# A Nanobody on an HPr Phosphocarrier: Reading an Interface One Mutation at a Time

## The target and its site

The target is an HPr-family phosphocarrier protein from Oscillospiraceae, and the sequence below may be only one domain of it. HPr proteins relay phosphate in bacterial sugar uptake.

Target sequence: MLSTLRVMGGGEMVSEEVTVLNLLGLHARPIAKLVKTLSGSGDSVSLWKGDHSADAKDIYQIMMLDAKCGDQLKVCVDGPDESKTLETVVELFRAKFNET

This document reports computed structures and predicted binding effects; nothing here was measured.

The site combines two helical patches with the loops and strands beside them. One patch holds A28, R29 and A32. The other holds I59, Y60, Q61, M63 and M64, so it offers an aromatic ring, an amide and two flexible, greasy methionines. Around them lie the acidic residues D51, D58, D66 and D71, the basic K68, and L26, H27, W48 and H52. A binder therefore meets nonpolar surface edged with charge.

The binder is a nanobody, numbered here sequentially along its chain, not by an antibody scheme.

Starting nanobody: EVQLVESGGGLVQPGGSLRLSCAASGRTISDYAMAWFRQAPGQEREFVAGISPKNGKTLYADSVRGRFTNSRDNSKNTLYLQMNSLRAEDTAVYYCAALRVDYDDDTDEISYERYWGQGTLVTVSS

Backbone model:
């Protein structure tokens, strides 16, 4: 179930917690799919593991999160299509980036 | 291929400082994300600090932010970790890593390179 929260700064942003369900964690292949999915978006997208954040359009920043299976991340999206972009990202995590 | 050799580890008292070096050879590190990881006995390896190649952004684990500084000197092909205000929980083997991921949006191809050093032991003890 997605949730829409608050206005942050001078504009609205949305966030949701996701769980890494991939057995091998958020390794380079699912990260590349995430970055590709977001490459055409004008929204600002970040992933948070605790207080450690990554720009979701930067493969290296996401790799440095070192997110493993079972870890919870917070997805934050701010921009003109933020609700749709958040839904897209959440579905990628739920579908395990189409990995078995 | 890239070879990484860490040095500078040792025994230090709590509150002390230590500087680790990671000398790279084989290729220049400017094209790589460079990072430090550490592993304490019986624990999983954890991220400490990193430098992204694309925008040069430095990232730090929350437990070390404000105490550690990750930097690189491309002319010496060397990565440094300045560790200040050391604590007992910083005791670990510290590993240098060089990471390169090329994603070609036009061809949807992904290539991966990952290299690890052998590690250098840091012990923080009274």
């Amino acid at each position: 179930m997605l949730s829409t929260l608050r206005v942050m700064g001078g504009g609205e942003m949305v966030s949701e917690e996701v769980t890494v369900l991939n057995l091998l964690g958020l390794h380079a292949r699912p990260i590349a799919k995430l970055v590709k999915t977001l490459s055409g978006s004008g929204d600002s997208v970040s992933l948070w593991k605790g207080d450690h954040s990554a720009d979701a359009k930067d493969i290296y920043q996401i790799m440095m999160l070192d997110a493993k299976c079972g870890d919870q991340l917070k997805v934050c999206v701010d921009g003109p299509d933020e609700s749709k972009t958040l839904e897209t990202v959440v579905e990628l995590f739920r579908a395990k980036f189409n990995e078995t | 291929e890239v070879q990484l050799v860490e040095s500078g580890g040792g025994l230090v008292q709590p509150g002390g400082s230590l500087r680790l070096s990671c000398a790279a050879s084989g290729r220049t590190i400017s094209d790589y994300a460079m990072a430090w990881f550490r592993q304490a006995p019986g624990q999983e390896r954890e991220f400490v600090a990193g430098i992204s190649p694309k925008n040069g952004k430095t990232l730090y684990a929350d437990s070390v932010r404000g105490r550690f500084t990750n930097s690189r000197d491309n002319s010496k092909n060397t990565l440094y970790l300045q560790m200040n205000s050391l604590r007992a929980e910083d005791t670990a083997v510290y590993y240098c890593a060089a990471l390169r991921v090329d994603y070609d949006d036009d061809t949807d191809e992904i290539s991966y390179e990952r290299y690890w050093g052998q590690g250098t032991l840091v012990t923080v003890s009274s």

In its modelled complex, A33 (CDR1) and P53 (CDR2) pack against target Y60, while L59 (CDR2) covers Q61 and M64. From CDR3, V101 reaches I59, Y60 and M63, and its backbone hydrogen-bonds to Y60. Also in CDR3, D108 forms a salt bridge with target K36, I110 sits on A32, and Y112 sits on A28. Framework residues F47 and D62 meet H52 with M64, and D51, respectively.

Each variant below is built on the incumbent, the best design so far, and replaces it only if it is predicted to bind better.

## R100E

Does R100E, in CDR3, help or hurt?

It hurts, by prediction, and the incumbent stays. R100 has only a marginal contact with target Y60, and E100 has no more than that. The visible loss is next door, where the backbone hydrogen bond from V101 to Y60 disappears. The mutation reverses a charge, and a plausible inference is that this disturbs the neighbouring stretch of CDR3 more than it changes any contact of residue 100 itself.

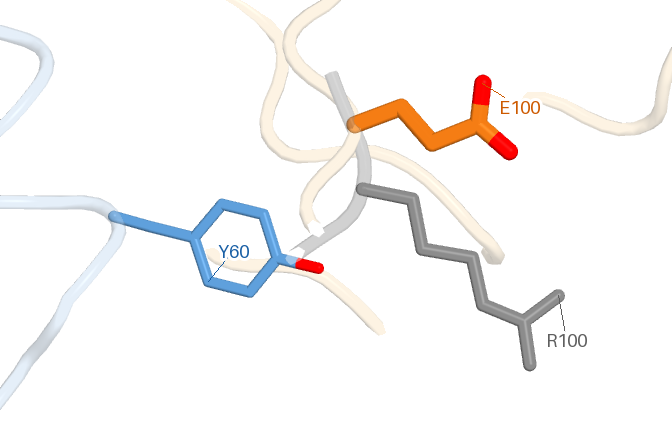
R100E beside target Y60, with the old side chain in gray, the new one in orange and the target's residues in blue. Dashes in these pictures mark polar contacts in a single prediction; only those that persist from model to model count as bonds in the text.

## K57S

Any binding penalty from K57S, in CDR2?

None is predicted, and no bonus either; the incumbent stays. K57 only grazes target Q61, and S57 makes no lasting contact with the target. Lysine's long, charged chain seems to earn little here, so a short polar residue can probably replace it at no visible cost.

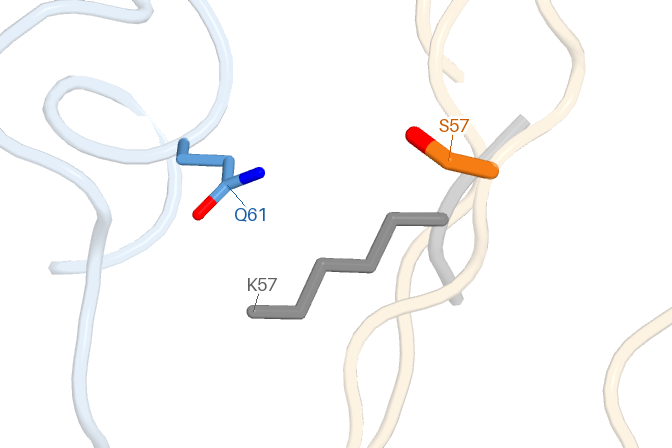
K57S, drawn with target Q61.

## A33K and I110N

Predict the outcome of A33K (CDR1) together with I110N (CDR3) on complex formation with the target.

Complex formation is predicted to be strongly disfavoured, and the incumbent is kept. Before the change, A33 packs against Y60 and I110 against A32, two small nonpolar contacts. Afterwards the model no longer places the binder dependably, so the new contacts of K33 and N110 can't be read. Both mutations put polar groups where nonpolar ones had been, which probably suits these surfaces badly. The pair doesn't show which one does more harm.

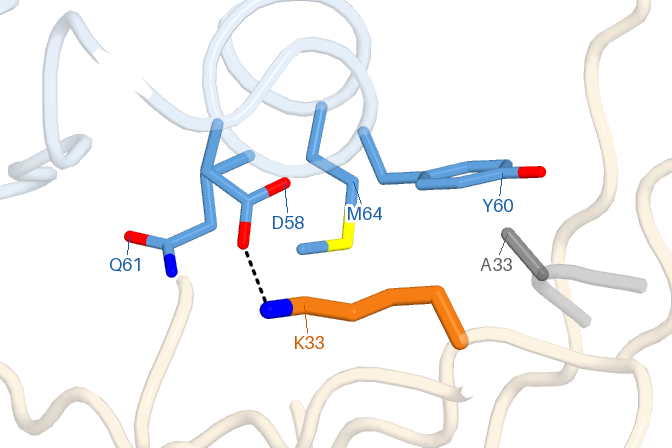
A33K, drawn with target D58, Y60, Q61 and M64.

## R100I and D108Y

Is the variant with R100I and D108Y, both in CDR3, a weaker or stronger partner for the target?

Weaker, it appears from the prediction, so the incumbent remains. R100 has just a slight contact with Y60, but D108 packs on target K36 and pairs with its charge. Tyrosine carries no negative charge to offer that lysine, and losing the salt bridge may contribute. That is an inference only, because the placement of the variant is uncertain and the two mutations aren't separated.

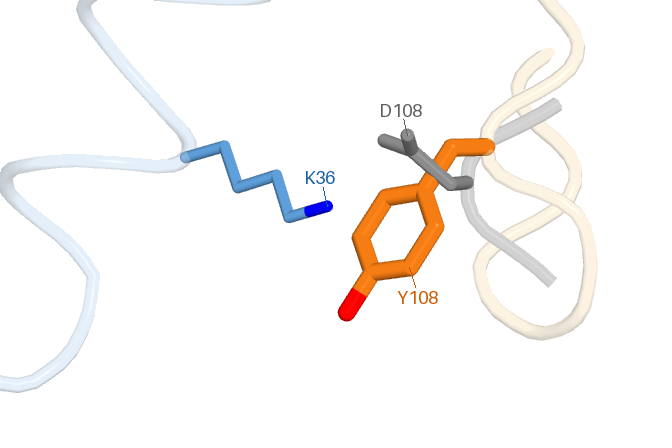
D108Y near target K36, with the variant laid onto the earlier design's pose.

## Y112D

Rank Y112D, in CDR3, against the incumbent: which binds the target more strongly?

The variant is predicted to be stronger, and it becomes the new incumbent. Y112 packs on target A28. D112 still packs there, and its side chain also hydrogen-bonds to the backbone of A28. Elsewhere, F37 now reaches D66, while L99 and R114 settle on M63. The likely reason is that a compact, charged side chain can satisfy a polar backbone group that the bulky tyrosine was only covering.

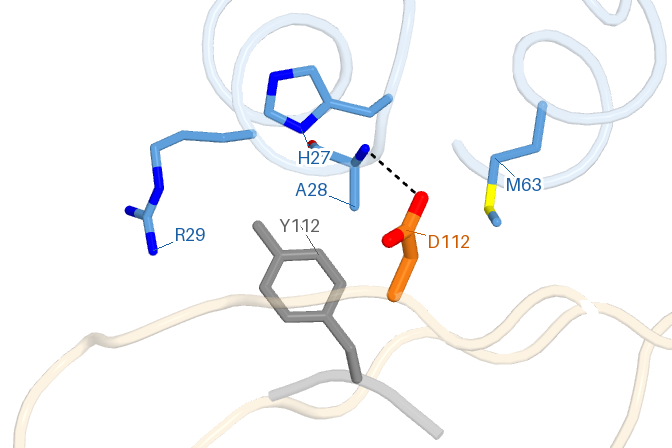
Y112D, drawn with target H27, A28, R29 and M63.

## A33S and D105E

Do A33S (CDR1) and D105E (CDR3) help or hurt?

They hurt, by prediction, and the incumbent with D112 stays. S33 packs on Y60 just as A33 does, and residue 105 has no steady contact with the target as either aspartate or glutamate. The listed contacts therefore don't explain the drop. Serine does set a polar hydroxyl near an aromatic ring, which may cost something, but this pair alone can't assign the blame.

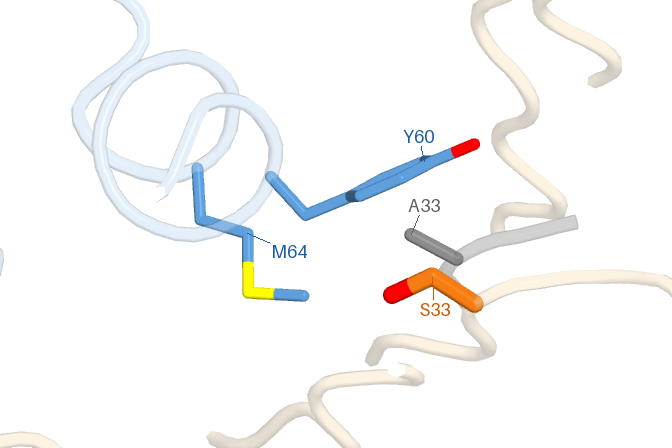
A33S, drawn with target Y60 and M64.

## I51S and R114Q

Any binding penalty from I51S (CDR2) combined with R114Q (CDR3)?

Yes, a penalty is predicted, and the incumbent stays. Residue 51 only brushes M64 before and after. R114 has more to lose: its side chain hydrogen-bonds to the backbone of L26 and M63 and packs on M63, whereas Q114 merely grazes M63. The hydrogen bonds that D62 and S63 make to target D51 also vanish, although S52 gains packing on Y60. Glutamine is shorter and uncharged, so it probably can't replace what arginine does, but the share due to I51S is unknown.

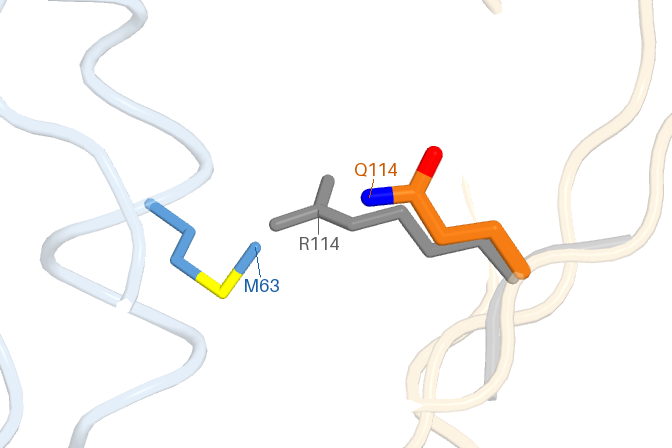
R114Q beside target M63, with the old binder laid onto the new pose.

## G50M and I110V

Predict the outcome of G50M (CDR2) with I110V (CDR3) on complex formation with the target.

Complex formation is predicted to be strongly disfavoured; the incumbent holds. V110 keeps the packing that I110 has on A28 and R29. M50 gains packing on Y60 and Q61, where G50 barely meets M64. Yet the whole binder shifts, and F37 loses D66 while F47 loses H52. A likely reading is that the large side chain at position 50 pushes the binder out of place, so its new contacts come at the expense of others. The mutations were not tested apart.

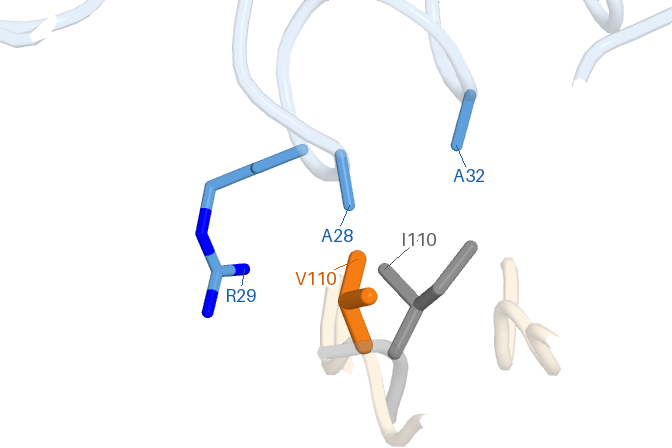
I110V, drawn with target A28, R29 and A32.

## A33P

Is the A33P variant, changed in CDR1, a weaker or stronger partner for the target?

Much weaker, according to the prediction, and the incumbent stays. A33 packs on Y60; with P33 the model gives no placement that can be trusted, so the new contacts say little. Proline is nonpolar like alanine, so polarity can't be the cause here. Its rigid ring restricts the backbone, which may spoil the shape of CDR1.

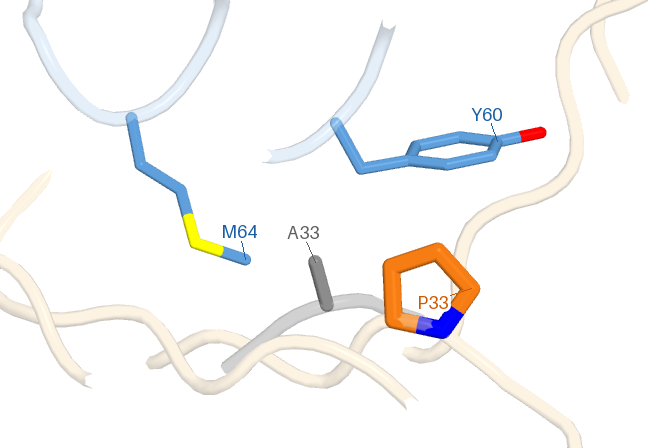
A33P, drawn with target Y60 and M64.

## L59S

Rank L59S, in CDR2, against the incumbent: which binds the target more strongly?

Neither; they are predicted to be equivalent, and the incumbent is retained. L59 packs on Q61, while S59 only skims M64. That loss of nonpolar contact comes with a gain elsewhere, a salt bridge between R114 and target D66. The two may roughly cancel, though the contacts can't prove it.

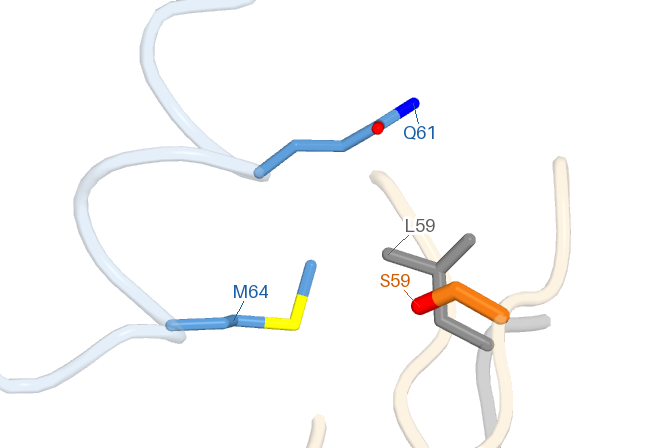
L59S, drawn with target Q61 and M64.

## R114Q

Does R114Q, in CDR3, help or hurt when made by itself?

It hurts, by prediction, so the incumbent keeps R114. The arginine's hydrogen bonds to the backbone of L26 and M63 go, as does its packing on M63, and Q114 finds no steady contact at all. F37 also leaves M64, and D62 loses its hydrogen bonds to D51. Y103 gains K36, evidently too little to compensate. The longer, charged side chain appears to matter here, and this mutation is enough to cause a predicted loss without I51S.

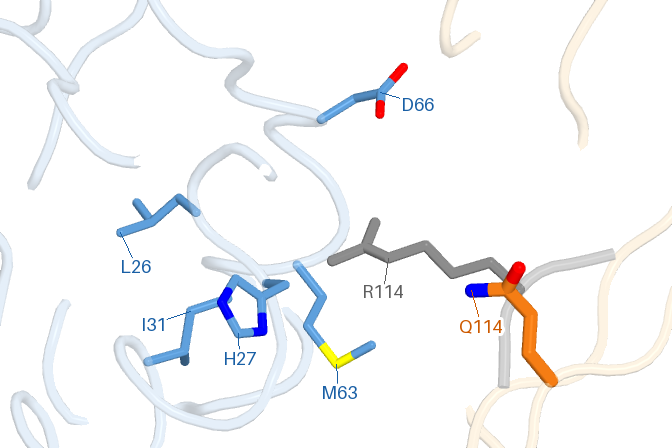
R114Q, drawn with target L26, H27, I31, M63 and D66.

## A33S

Any binding penalty from A33S, in CDR1, on its own?

Yes, a penalty is predicted, and A33 stays in the incumbent. S33 still packs on Y60, but the hydrogen bond from the side chain of D112 to the backbone of A28 is lost. A polar hydroxyl against the tyrosine ring is probably less comfortable than alanine's methyl group. D105E isn't needed for the predicted loss.

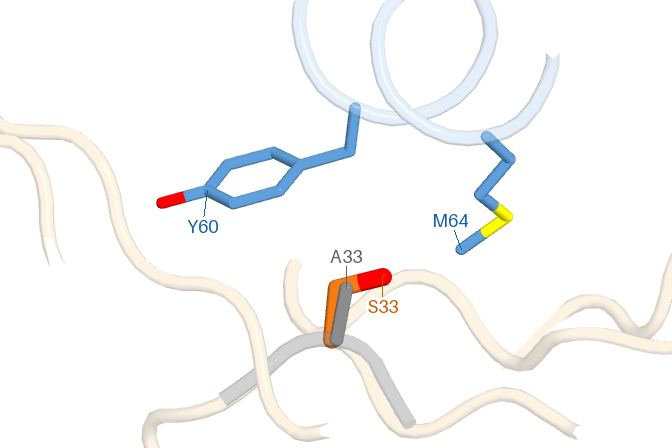
A33S, drawn with target Y60 and M64.

## S111R

Predict the outcome of S111R, in CDR3, on complex formation with the target.

It is predicted to leave complex formation unaffected, and the incumbent stays. Neither S111 nor R111 makes a steady contact with the target. Even a large, positively charged side chain changes little here, presumably because it doesn't engage the surface.

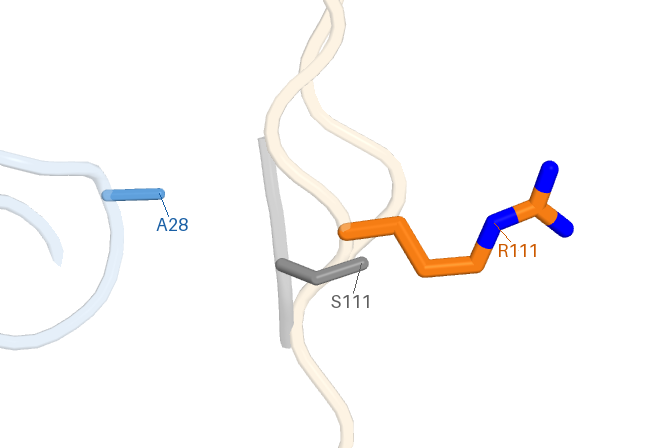
S111R, drawn with target A28.

## S52L

Is the S52L variant, changed in CDR2, a weaker or stronger partner for the target?

Stronger, it appears from the prediction, and it becomes the new incumbent. S52 only brushes D58 and M64, whereas L52 packs on Y60 and Q61. Leucine offers far more nonpolar surface than serine, which probably suits the broad face of the tyrosine.

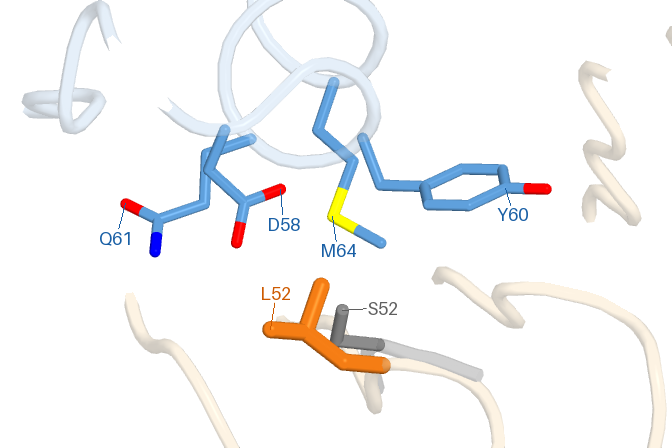
S52L, drawn with target D58, Y60, Q61 and M64.

## T107G and E113T

Rank T107G with E113T, both in CDR3, against the incumbent: which binds the target more strongly?

The variant is predicted to be stronger, and it takes over as incumbent. Neither position explains this directly: residue 107 has no steady contact before or after, and residue 113 only grazes M63 both times. Around them, L99 gains M64, I110 gains A32 and D112 gains M63, while D108 loses its salt bridge with R29 and V101 loses A28. CDR3 may have settled into a better fit, but the contacts don't establish why, or which mutation matters.

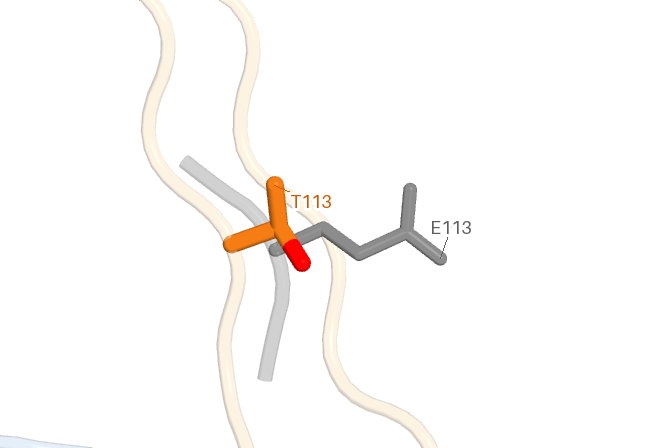
E113T, with no target residue close enough to be drawn.

## L52R and L59F

Do L52R and L59F, both in CDR2, help or hurt?

They hurt badly, by prediction, and the incumbent stays. L52 packs on Y60 and Q61; R52 instead packs on D58 and forms a salt bridge with it. F59 keeps Q61 and adds M64. Elsewhere F37 loses D66, and I110 loses A28 and R29, though D112 gains a hydrogen bond to the backbone of A28. The new salt bridge evidently doesn't make up for the nonpolar packing and the contacts lost elsewhere. How much F59 contributes is unknown.

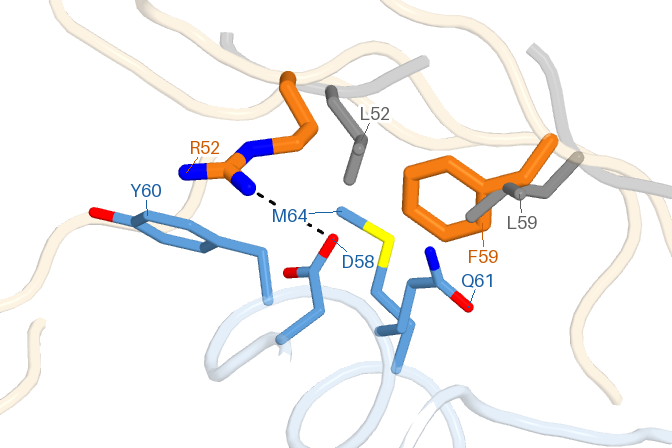
L52R and L59F, drawn with target D58, Y60, Q61 and M64.

## The best design

The overall best is the variant that brought in T107G and E113T. It also carries Y112D and S52L, and it is predicted to bind far better than the starting nanobody.

Final nanobody: EVQLVESGGGLVQPGGSLRLSCAASGRTISDYAMAWFRQAPGQEREFVAGILPKNGKTLYADSVRGRFTNSRDNSKNTLYLQMNSLRAEDTAVYYCAALRVDYDDDGDEISDTRYWGQGTLVTVSS

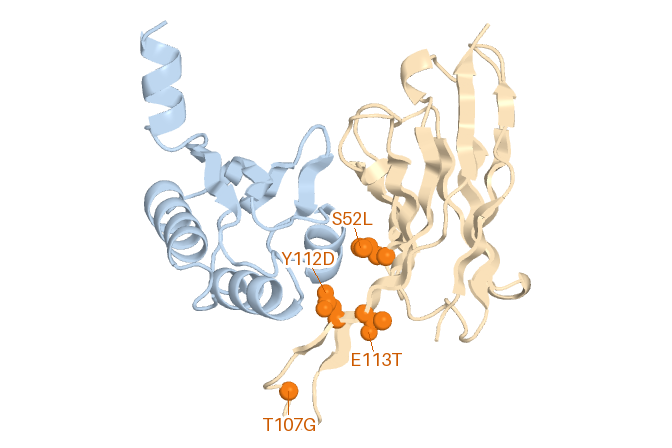
The whole final complex, with the target in pale blue, the binder in pale orange and the side chains that differ from the start as orange spheres.

## What this target wants from a binder

The predictions favor nonpolar contact over the Y60 patch. At position 33 they favor a small alanine: serine alone is predicted to weaken binding, proline to weaken it greatly, and lysine does badly in company with I110N. At position 52 leucine is favored over serine. Arginine there does poorly despite its salt bridge with D58, though L59F came with it. V101 completes this patch, packing on I59, Y60 and M63.

Along the edges, the predictions favor well-placed polar groups. Aspartate at 112 is preferred to tyrosine, although its hydrogen bond to A28 comes and goes between models; in the final one it packs on A28 and M63. Arginine at 114 is worth keeping, since it holds the backbone of M63 and pairs with D66, and glutamine is predicted to be worse. R100 is also best left alone, despite its slight contact.

Other positions are more forgiving or less clear. K57S and S111R are predicted to be neutral, as is L59S, tested before L52 was in place. I110 packs on A28, R29 and A32, but its mutations were always paired, so its own weight is unsettled. The same holds for G50M, though bulk at that position is a risk. The benefit of T107G and E113T belongs, for now, to the pair.

Above all, a new contact is not a gain in itself. The predictions favor mutations that add contact while leaving the rest of the interface in place.